# Reading a minibinder's interface with a KNR4-like protein

The starting design is a 75-residue minibinder modelled against a KNR4-like cell wall assembly/cell proliferation coordinating protein from Eubacteriales. All structures and outcomes here are computed, not measured in an assay.

Target: MTDIIKVINSKDGVIHGKETNENEIKQAELELGLRFADDYRNYIKQFGCMVIGSREITGISSQENYNVVSTTKAQRNYNKNIPENSYVIEQLNIDGIIIWQSSNGEVFQTSPNTAPMKIADSLVEYIQSL

Starting design: RRRIVIPDDGELFRVGDYYVVHDPAANALYLQSRDPRDRAALVGPVVYSADGDEPPVALPEDAYEAFEDVRRRLR

A model of the two together, with the target as the first chain:
Amino acid sequence: MTDIIKVINSKDGVIHGKETNENEIKQAELELGLRFADDYRNYIKQFGCMVIGSREITGISSQENYNVVSTTKAQRNYNKNIPENSYVIEQLNIDGIIIWQSSNGEVFQTSPNTAPMKIADSLVEYIQSL
Amino acid sequence: RRRIVIPDDGELFRVGDYYVVHDPAANALYLQSRDPRDRAALVGPVVYSADGDEPPVALPEDAYEAFEDVRRRLR
Repeated sequence: MTDIIKVINSKDGVIHGKETNENEIKQAELELGLRFADDYRNYIKQFGCMVIGSREITGISSQENYNVVSTTKAQRNYNKNIPENSYVIEQLNIDGIIIWQSSNGEVFQTSPNTAPMKIADSLVEYIQSL
Repeated sequence: RRRIVIPDDGELFRVGDYYVVHDPAANALYLQSRDPRDRAALVGPVVYSADGDEPPVALPEDAYEAFEDVRRRLR
């Protein structure tokens, strides 16, 4: 059983935002119409948003490119094949690839013209792979 | 191991192979390479005064250009 905070603390090259409070988190969930998975919720509570090396993970941020609400809403408008009950956790700069996490914790990849593909069981597993 | 924190009144910039964080309260720019090889060779993020004329250490030209790019954006 691996704690998301311990995994992030083990990574090199982390840049992160500020802690977020419960009201900010609940507001983001309300705006997206879903619940965050437990590990994502724990991560944003302590770190807000983050970069690991060159990987940019969404969260709570005043900058739209790092904000889970704005990035998820933008992708919902542009992408037909999104996983259910999912929010954007990373926008890769390659071939329109988007990484999502669903409310149940599963992590999916989408690219233009493809169905979502599950790539991890949790944010913890996904971050460990980076 | 020092970590860069993006403050409430600050901003994260991505310029080429670098991230630059502006901390207005500290009047500082924190620069970190996106390349793991560069980070392994450096002892941590490089800190500069946001409004100073010269960085305190010698940098590769592209790192200096990233630092100056952000300084221009902040003016």

The binder's N-terminal loop lies along the target strand running from Val14 to His16, while side chains from the binder's strands gather around target Ile15 and Glu56. Each round edits the current lead, initially this design, and edits carry forward only if they beat it.

## Round 1

Problem: If the binder acquires Ile4 to Val and Arg14 to Tyr, which way does binding move?

Solution: Downward, most likely. In the loop, Val4 still packs against target Ile15. On the first strand, neutral Tyr14 gives up arginine's salt bridge and only grazes target Glu56 and Tyr66. Either edit could be responsible.

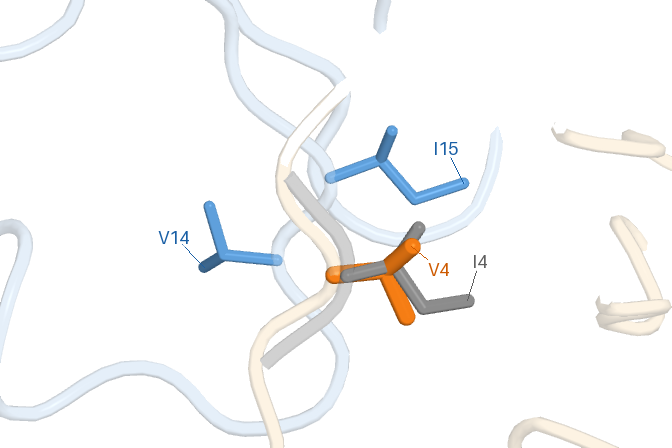
Ile4 to Val beside target Val14 and Ile15, with the old side chain gray, the new orange and target residues blue. The close-ups each come from a single predicted structure, whose polar contacts are dashed; only those that persist from model to model count as bonds in the text.

## Round 2

Problem: Do Arg14 to Met and Val21 to Trp compromise binding?

Solution: Yes, severely, by prediction. Arg14 pairs with target Glu56, and second-strand Val21 brushes target Ile15. The edited binder cannot be placed reliably, so crowding by the bulky tryptophan is only a guess.

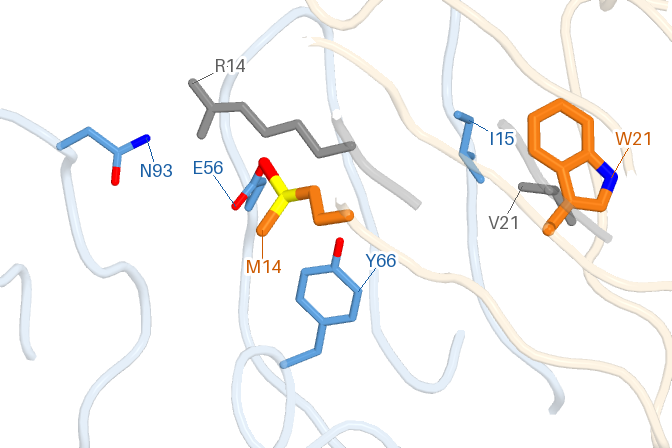
Arg14 to Met and Val21 to Trp, with target Ile15, Glu56 and Tyr66.

## Round 3

Problem: Suppose Arg3 to Leu, Tyr19 to Val and Val21 to Ala are introduced. What happens to binding?

Solution: It probably weakens greatly, and no dependable pose emerges. In the lead, Arg3 hydrogen-bonds to the backbone of target Ile8, Asn9 and Lys11, and second-strand Tyr19 to target Glu56. Leucine and valine side chains cannot make such bonds.

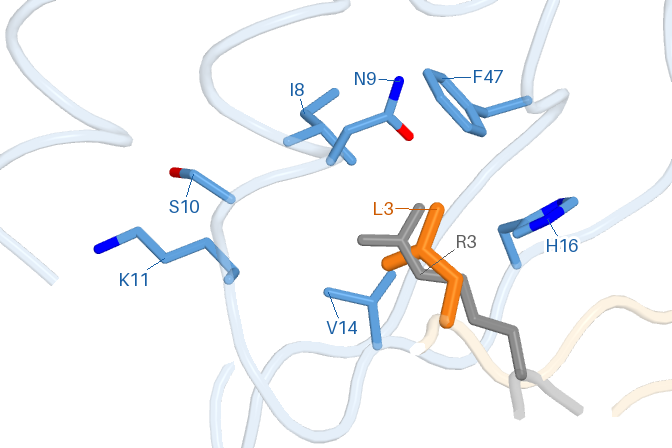
Arg3 to Leu near target Ile8, Asn9 and Lys11.

## Round 4

Problem: True or false: Val5 to Glu, Gln32 to Pro and Pro56 to Ala favor binding.

Solution: False; they are predicted to disfavor it strongly. Glu5 still rests on target His16, and binder position 56 makes no lasting contact. Pro32 loses glutamine's hydrogen bond to the target Gly13 backbone and, lacking a backbone NH, may distort the third strand.

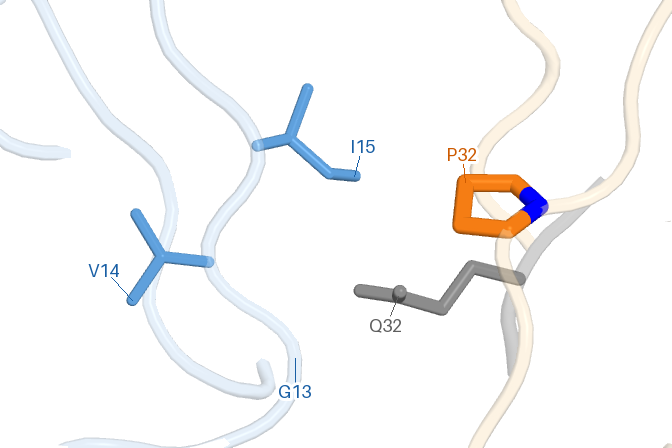
Gln32 to Pro beside target Gly13, Val14 and Ile15.

## Round 5

Problem: Do Asp38 to Glu and Ala50 to Leu disrupt binding?

Solution: No, they enhance predicted binding, and this becomes the current lead. Neither position, in the binder's first helix and a loop respectively, touches the target steadily before or after. Glutamate generally suits helices better than aspartate, but the contacts do not explain the gain.

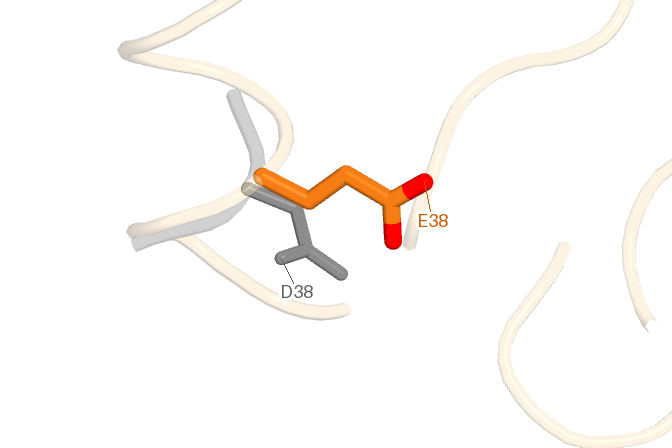
Asp38 to Glu, with no target residue near enough to draw.

## Round 6

Problem: How do Ile4 to Asn and Asp8 to Glu affect the favorability of binding?

Solution: It falls sharply in the prediction. Polar Asn4 keeps the backbone bond to target His16 but stops packing on target Ile15, and neighboring Arg3 loses its bonds to target Ile8 and Asn9. Glu8 still touches target Lys18. A hydrophobic residue at position 4 may steady the loop.

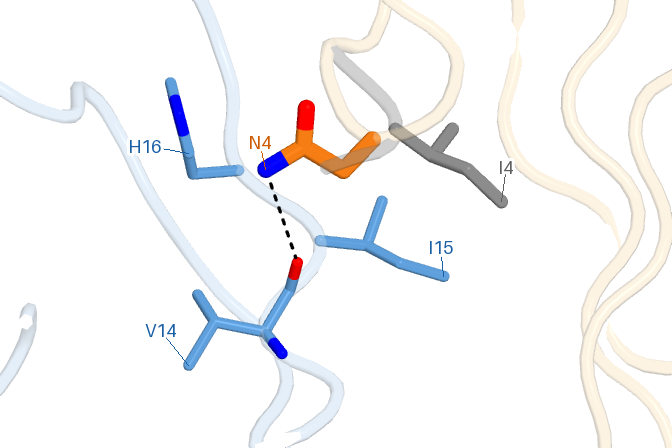
Ile4 to Asn beside target Val14, Ile15 and His16.

## Round 7

Problem: With Arg3 to Gln, Arg39 to Pro and Pro56 to Ala, which way does binding move?

Solution: Downward, most likely. Gln3 hydrogen-bonds to target Asn9 and His16 but misses the backbone that arginine reaches. In the first helix, Pro39 forfeits the salt bridge to target Asp12, although binder Arg1 picks one up. Ala56 stays clear of the target.

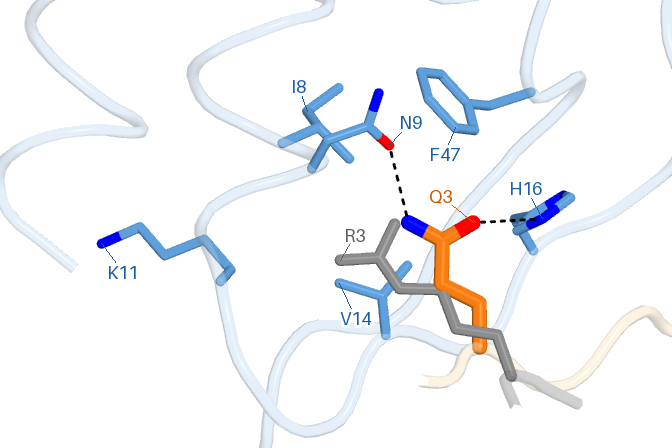
Arg3 to Gln near target Asn9, Val14 and His16.

## Round 8

Problem: Do Arg3 to Met and Pro7 to Gln compromise binding?

Solution: Yes, predicted binding suffers badly. Met3 packs against target Asn9, Val14, His16 and Phe47 but makes none of arginine's hydrogen bonds, suggesting that packing is a poor substitute. Gln7, like the proline, has no steady contact, though it may loosen the loop.

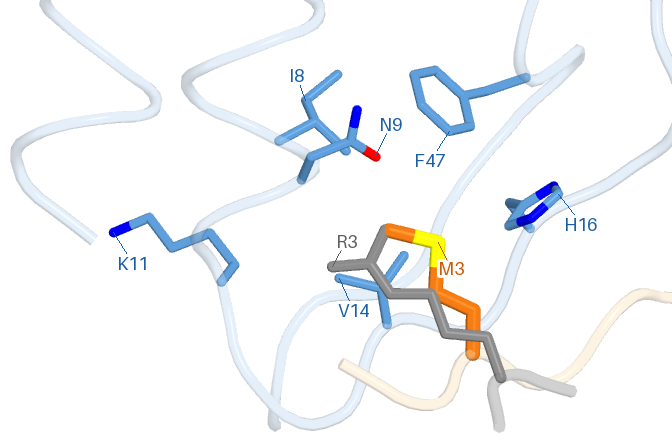
Arg3 to Met among target Asn9, Val14, His16 and Phe47.

## Round 9

Problem: Suppose the lead takes Arg3 to Pro, Gln32 to Arg and Arg39 to Thr. What happens to binding?

Solution: It probably weakens. Pro3 merely skims target Val14 and His16, and short, neutral Thr39 loses target Asp12. Arg32 keeps glutamine's contacts and adds a hydrogen bond to the target Val14 backbone, which apparently cannot offset those losses.

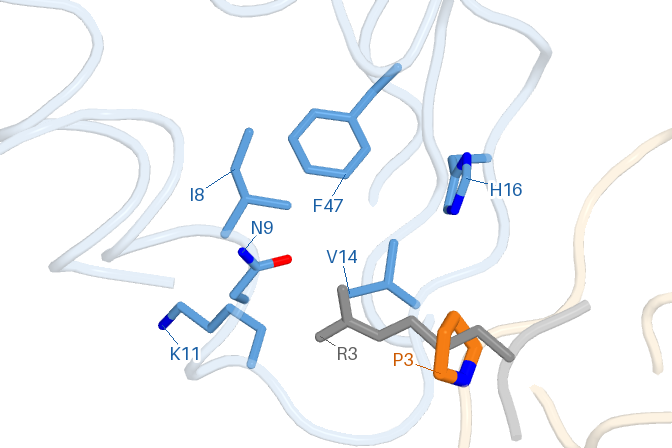
Arg3 to Pro near target Val14 and His16.

## Round 10

Problem: True or false: Gln32 to Asn and Arg39 to Lys favor binding.

Solution: False; binding is expected to be much poorer. The shorter Asn32 still bonds to the target Gly13 backbone but no longer packs on target Gly13 or Ile15. Lys39 keeps its charge yet loses target Asp12. Reach and shape seem to matter even in conservative edits.

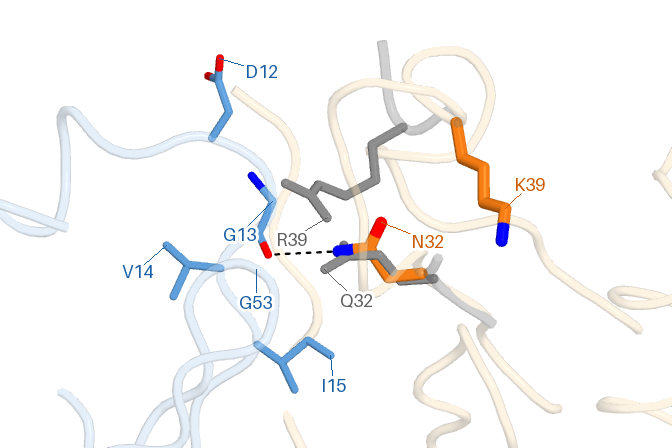
Gln32 to Asn and Arg39 to Lys, with target Asp12, Gly13 and Ile15.

## Round 11

Problem: Do Pro7 to Leu and Asp8 to Lys disrupt binding?

Solution: Yes, heavily in the prediction, which yields no trustworthy pose. Asp8 sits against target Lys18, so a lysine there may be repelled. Pro7 has no steady contact, but replacing it could make the loop more flexible.

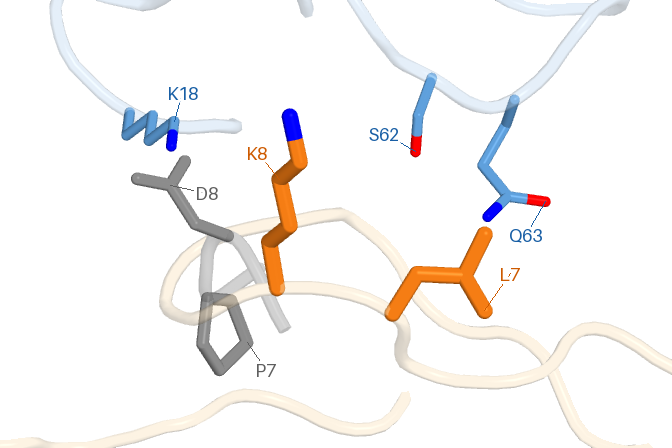
Pro7 to Leu and Asp8 to Lys, with target Lys18, Ser62 and Gln63.

## Round 12

Problem: How do Leu12 to Ala and Arg34 to Ala affect the favorability of binding?

Solution: It is predicted to go down. On the first strand, Ala12 keeps contact with target Gln63 and Tyr66 but no longer reaches target Ile15, plausibly leaving a hydrophobic gap. In its loop, Ala34 still touches target Ser54. Salt bridges from binder Arg14 and Arg39 also disappear.

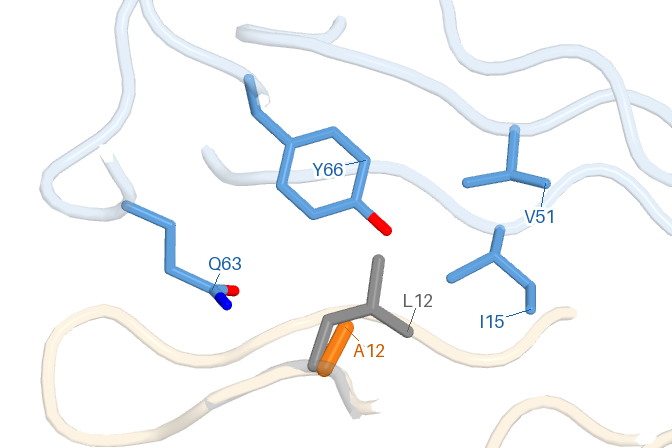
Leu12 to Ala among target Ile15, Val51, Gln63 and Tyr66.

## Round 13

Problem: If the lead acquires Ile6 to Leu and Tyr19 to Asn, which way does binding move?

Solution: Far downward, most likely. Leu6 keeps the backbone bond to target His16 but loses isoleucine's packing on target Ile15 and His16. Asn19 still touches target Ile15 and bonds to the target Gly53 backbone, but loses target Val51, Ser54 and Glu56. It seems too small to replace the ring.

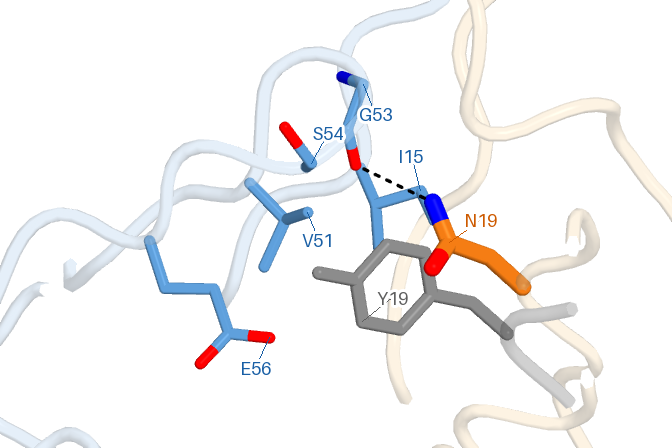
Tyr19 to Asn among target Ile15, Val51, Gly53 and Glu56.

## Round 14

Problem: Do Arg3 to Lys, Ile6 to Val and Arg14 to Glu compromise binding?

Solution: Yes, greatly, as modelled. Lys3 bonds to the backbone of target Asn9 but not Ile8 or Lys11, and the smaller Val6 loses its packing. Glu14 bonds to target Tyr66 but brings negative charge close to target Glu56. Each could contribute.

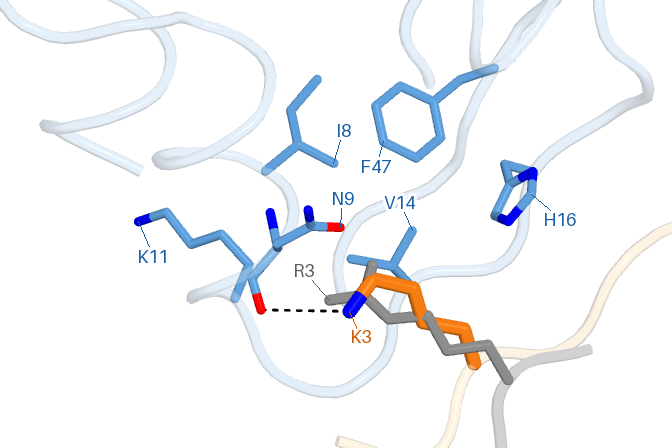
Arg3 to Lys near target Ile8, Asn9 and Lys11.

## Round 15

Problem: Suppose Asp8 to Glu, Tyr19 to His and Ser33 to Ala are introduced. What happens to binding?

Solution: It probably weakens. His19 preserves packing on target Ile15 and Val51 and the bond to target Glu56, but lacks tyrosine's bond to the target Ser54 backbone. Glu8 stays against target Lys18, and third-strand position 33 remains off the interface. Binder Arg39 loses target Asp12.

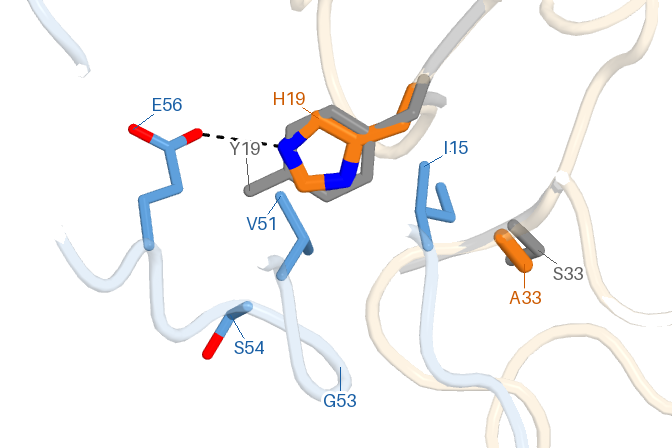
Tyr19 to His and Ser33 to Ala, with target Ile15, Val51, Ser54 and Glu56.

## Round 16

Problem: True or false: Ile6 to Lys, Asp8 to Met and Arg14 to Phe favor binding.

Solution: False; predicted binding drops steeply, and the pose shifts. Phe14 trades the salt bridge for packing on target Val51, Glu56 and Tyr66. However, Lys6 loses the backbone bond to target His16, and Met8 leaves target Lys18. The new aromatic contact apparently cannot compensate for a detached loop.

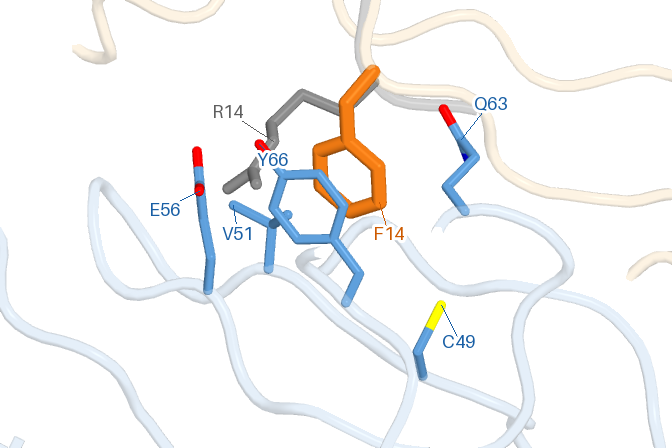
Arg14 to Phe near target Val51, Glu56 and Tyr66, with the old binder overlaid on the new pose.

## Round 17

Problem: Do Glu11 to Leu, Tyr64 to Arg and Glu65 to Ala disrupt binding?

Solution: No, they are predicted to enhance it, and this becomes the current lead. First-strand Leu11 packs on target Gln63 as glutamate does, perhaps at a lower cost in shedding water. Positions 64 and 65, in the second helix, make no steady contact. Binder Arg34 gains a bond to the target Ser54 backbone, while Arg14 loses its salt bridge, which therefore looks dispensable. No edit can be credited alone.

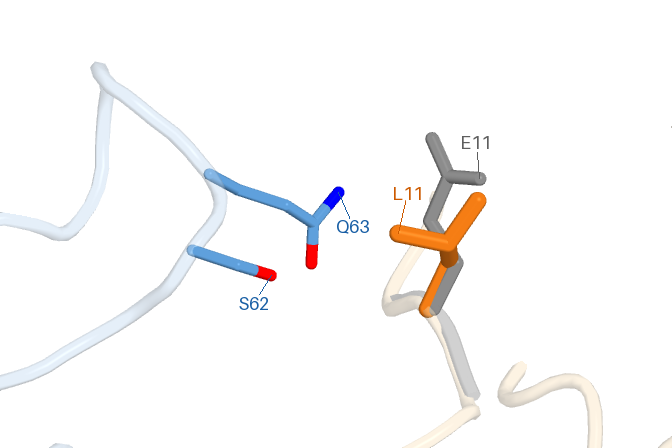
Glu11 to Leu beside target Ser62 and Gln63.

## Round 18

Problem: How do Arg2 to Asn and Val5 to Thr affect the favorability of binding?

Solution: It goes down in the prediction. Unlike the arginine, Asn2 makes backbone bonds to target Asp12, Gly13 and Val14. Thr5 keeps valine's packing on target His16 and adds a hydrogen bond. These added contacts leave the decline unexplained.

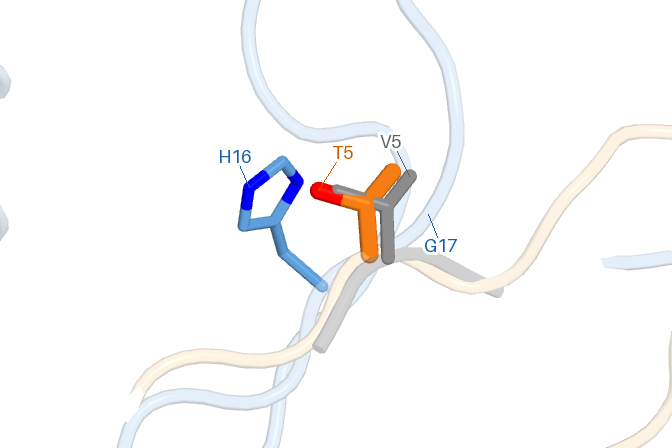
Val5 to Thr beside target His16 and Gly17.

## Round 19

Problem: With Asp8 to Glu and Tyr19 to His, which way does binding move?

Solution: Sharply downward, most likely. Glu8 touches target Lys18 without the salt bridge that aspartate makes in this lead. His19 again misses the target Ser54 backbone, and binder Arg39 again loses target Asp12. Round 15 used a different lead, so its smaller drop cannot be credited to Ser33 to Ala.

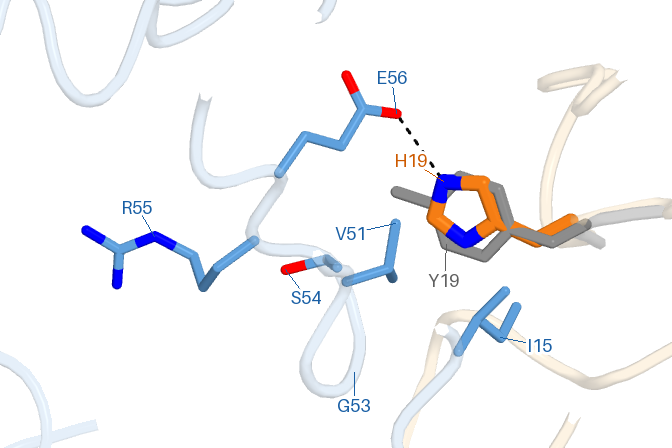
Tyr19 to His among target Ile15, Val51, Ser54 and Glu56.

## What this target wants

The best design comes from round 17. It carries Glu11 to Leu, Asp38 to Glu, Ala50 to Leu, Tyr64 to Arg and Glu65 to Ala, and has a confident modelled interface, with predicted binding better than the start's.

Final design: RRRIVIPDDGLLFRVGDYYVVHDPAANALYLQSRDPRERAALVGPVVYSLDGDEPPVALPEDARAAFEDVRRRLR

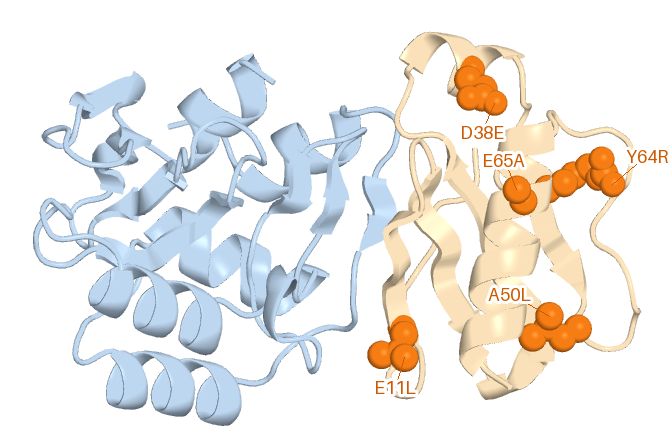
The final complex, with the target pale blue, the binder pale orange and the changed side chains as orange spheres.

Because edits come in groups, preferences at single positions are inferences. The predictions favor a binder loop paired with the backbone of target His16, with arginine at position 3 to bond to the backbone of target Ile8, Asn9 and Lys11. Around target Ile15 they favor hydrophobic Ile4, Ile6 and Leu12, the long polar Gln32, and Tyr19, whose ring and hydroxyl also reach target Val51, Ser54 and Glu56.

At the edges, the favored binder residues are Val5 against target His16, Asp8 opposite target Lys18, Leu11 against target Gln63, Arg34 beside target Ser54, and Arg39 opposite target Asp12. The predictions argue against replacing Arg3, shrinking or reshaping the side chains around target Ile15, putting proline in the third strand, and placing like charges beside target Lys18 or Glu56. They leave room for gains away from the interface, and extra hydrogen bonds alone do not ensure better predicted binding.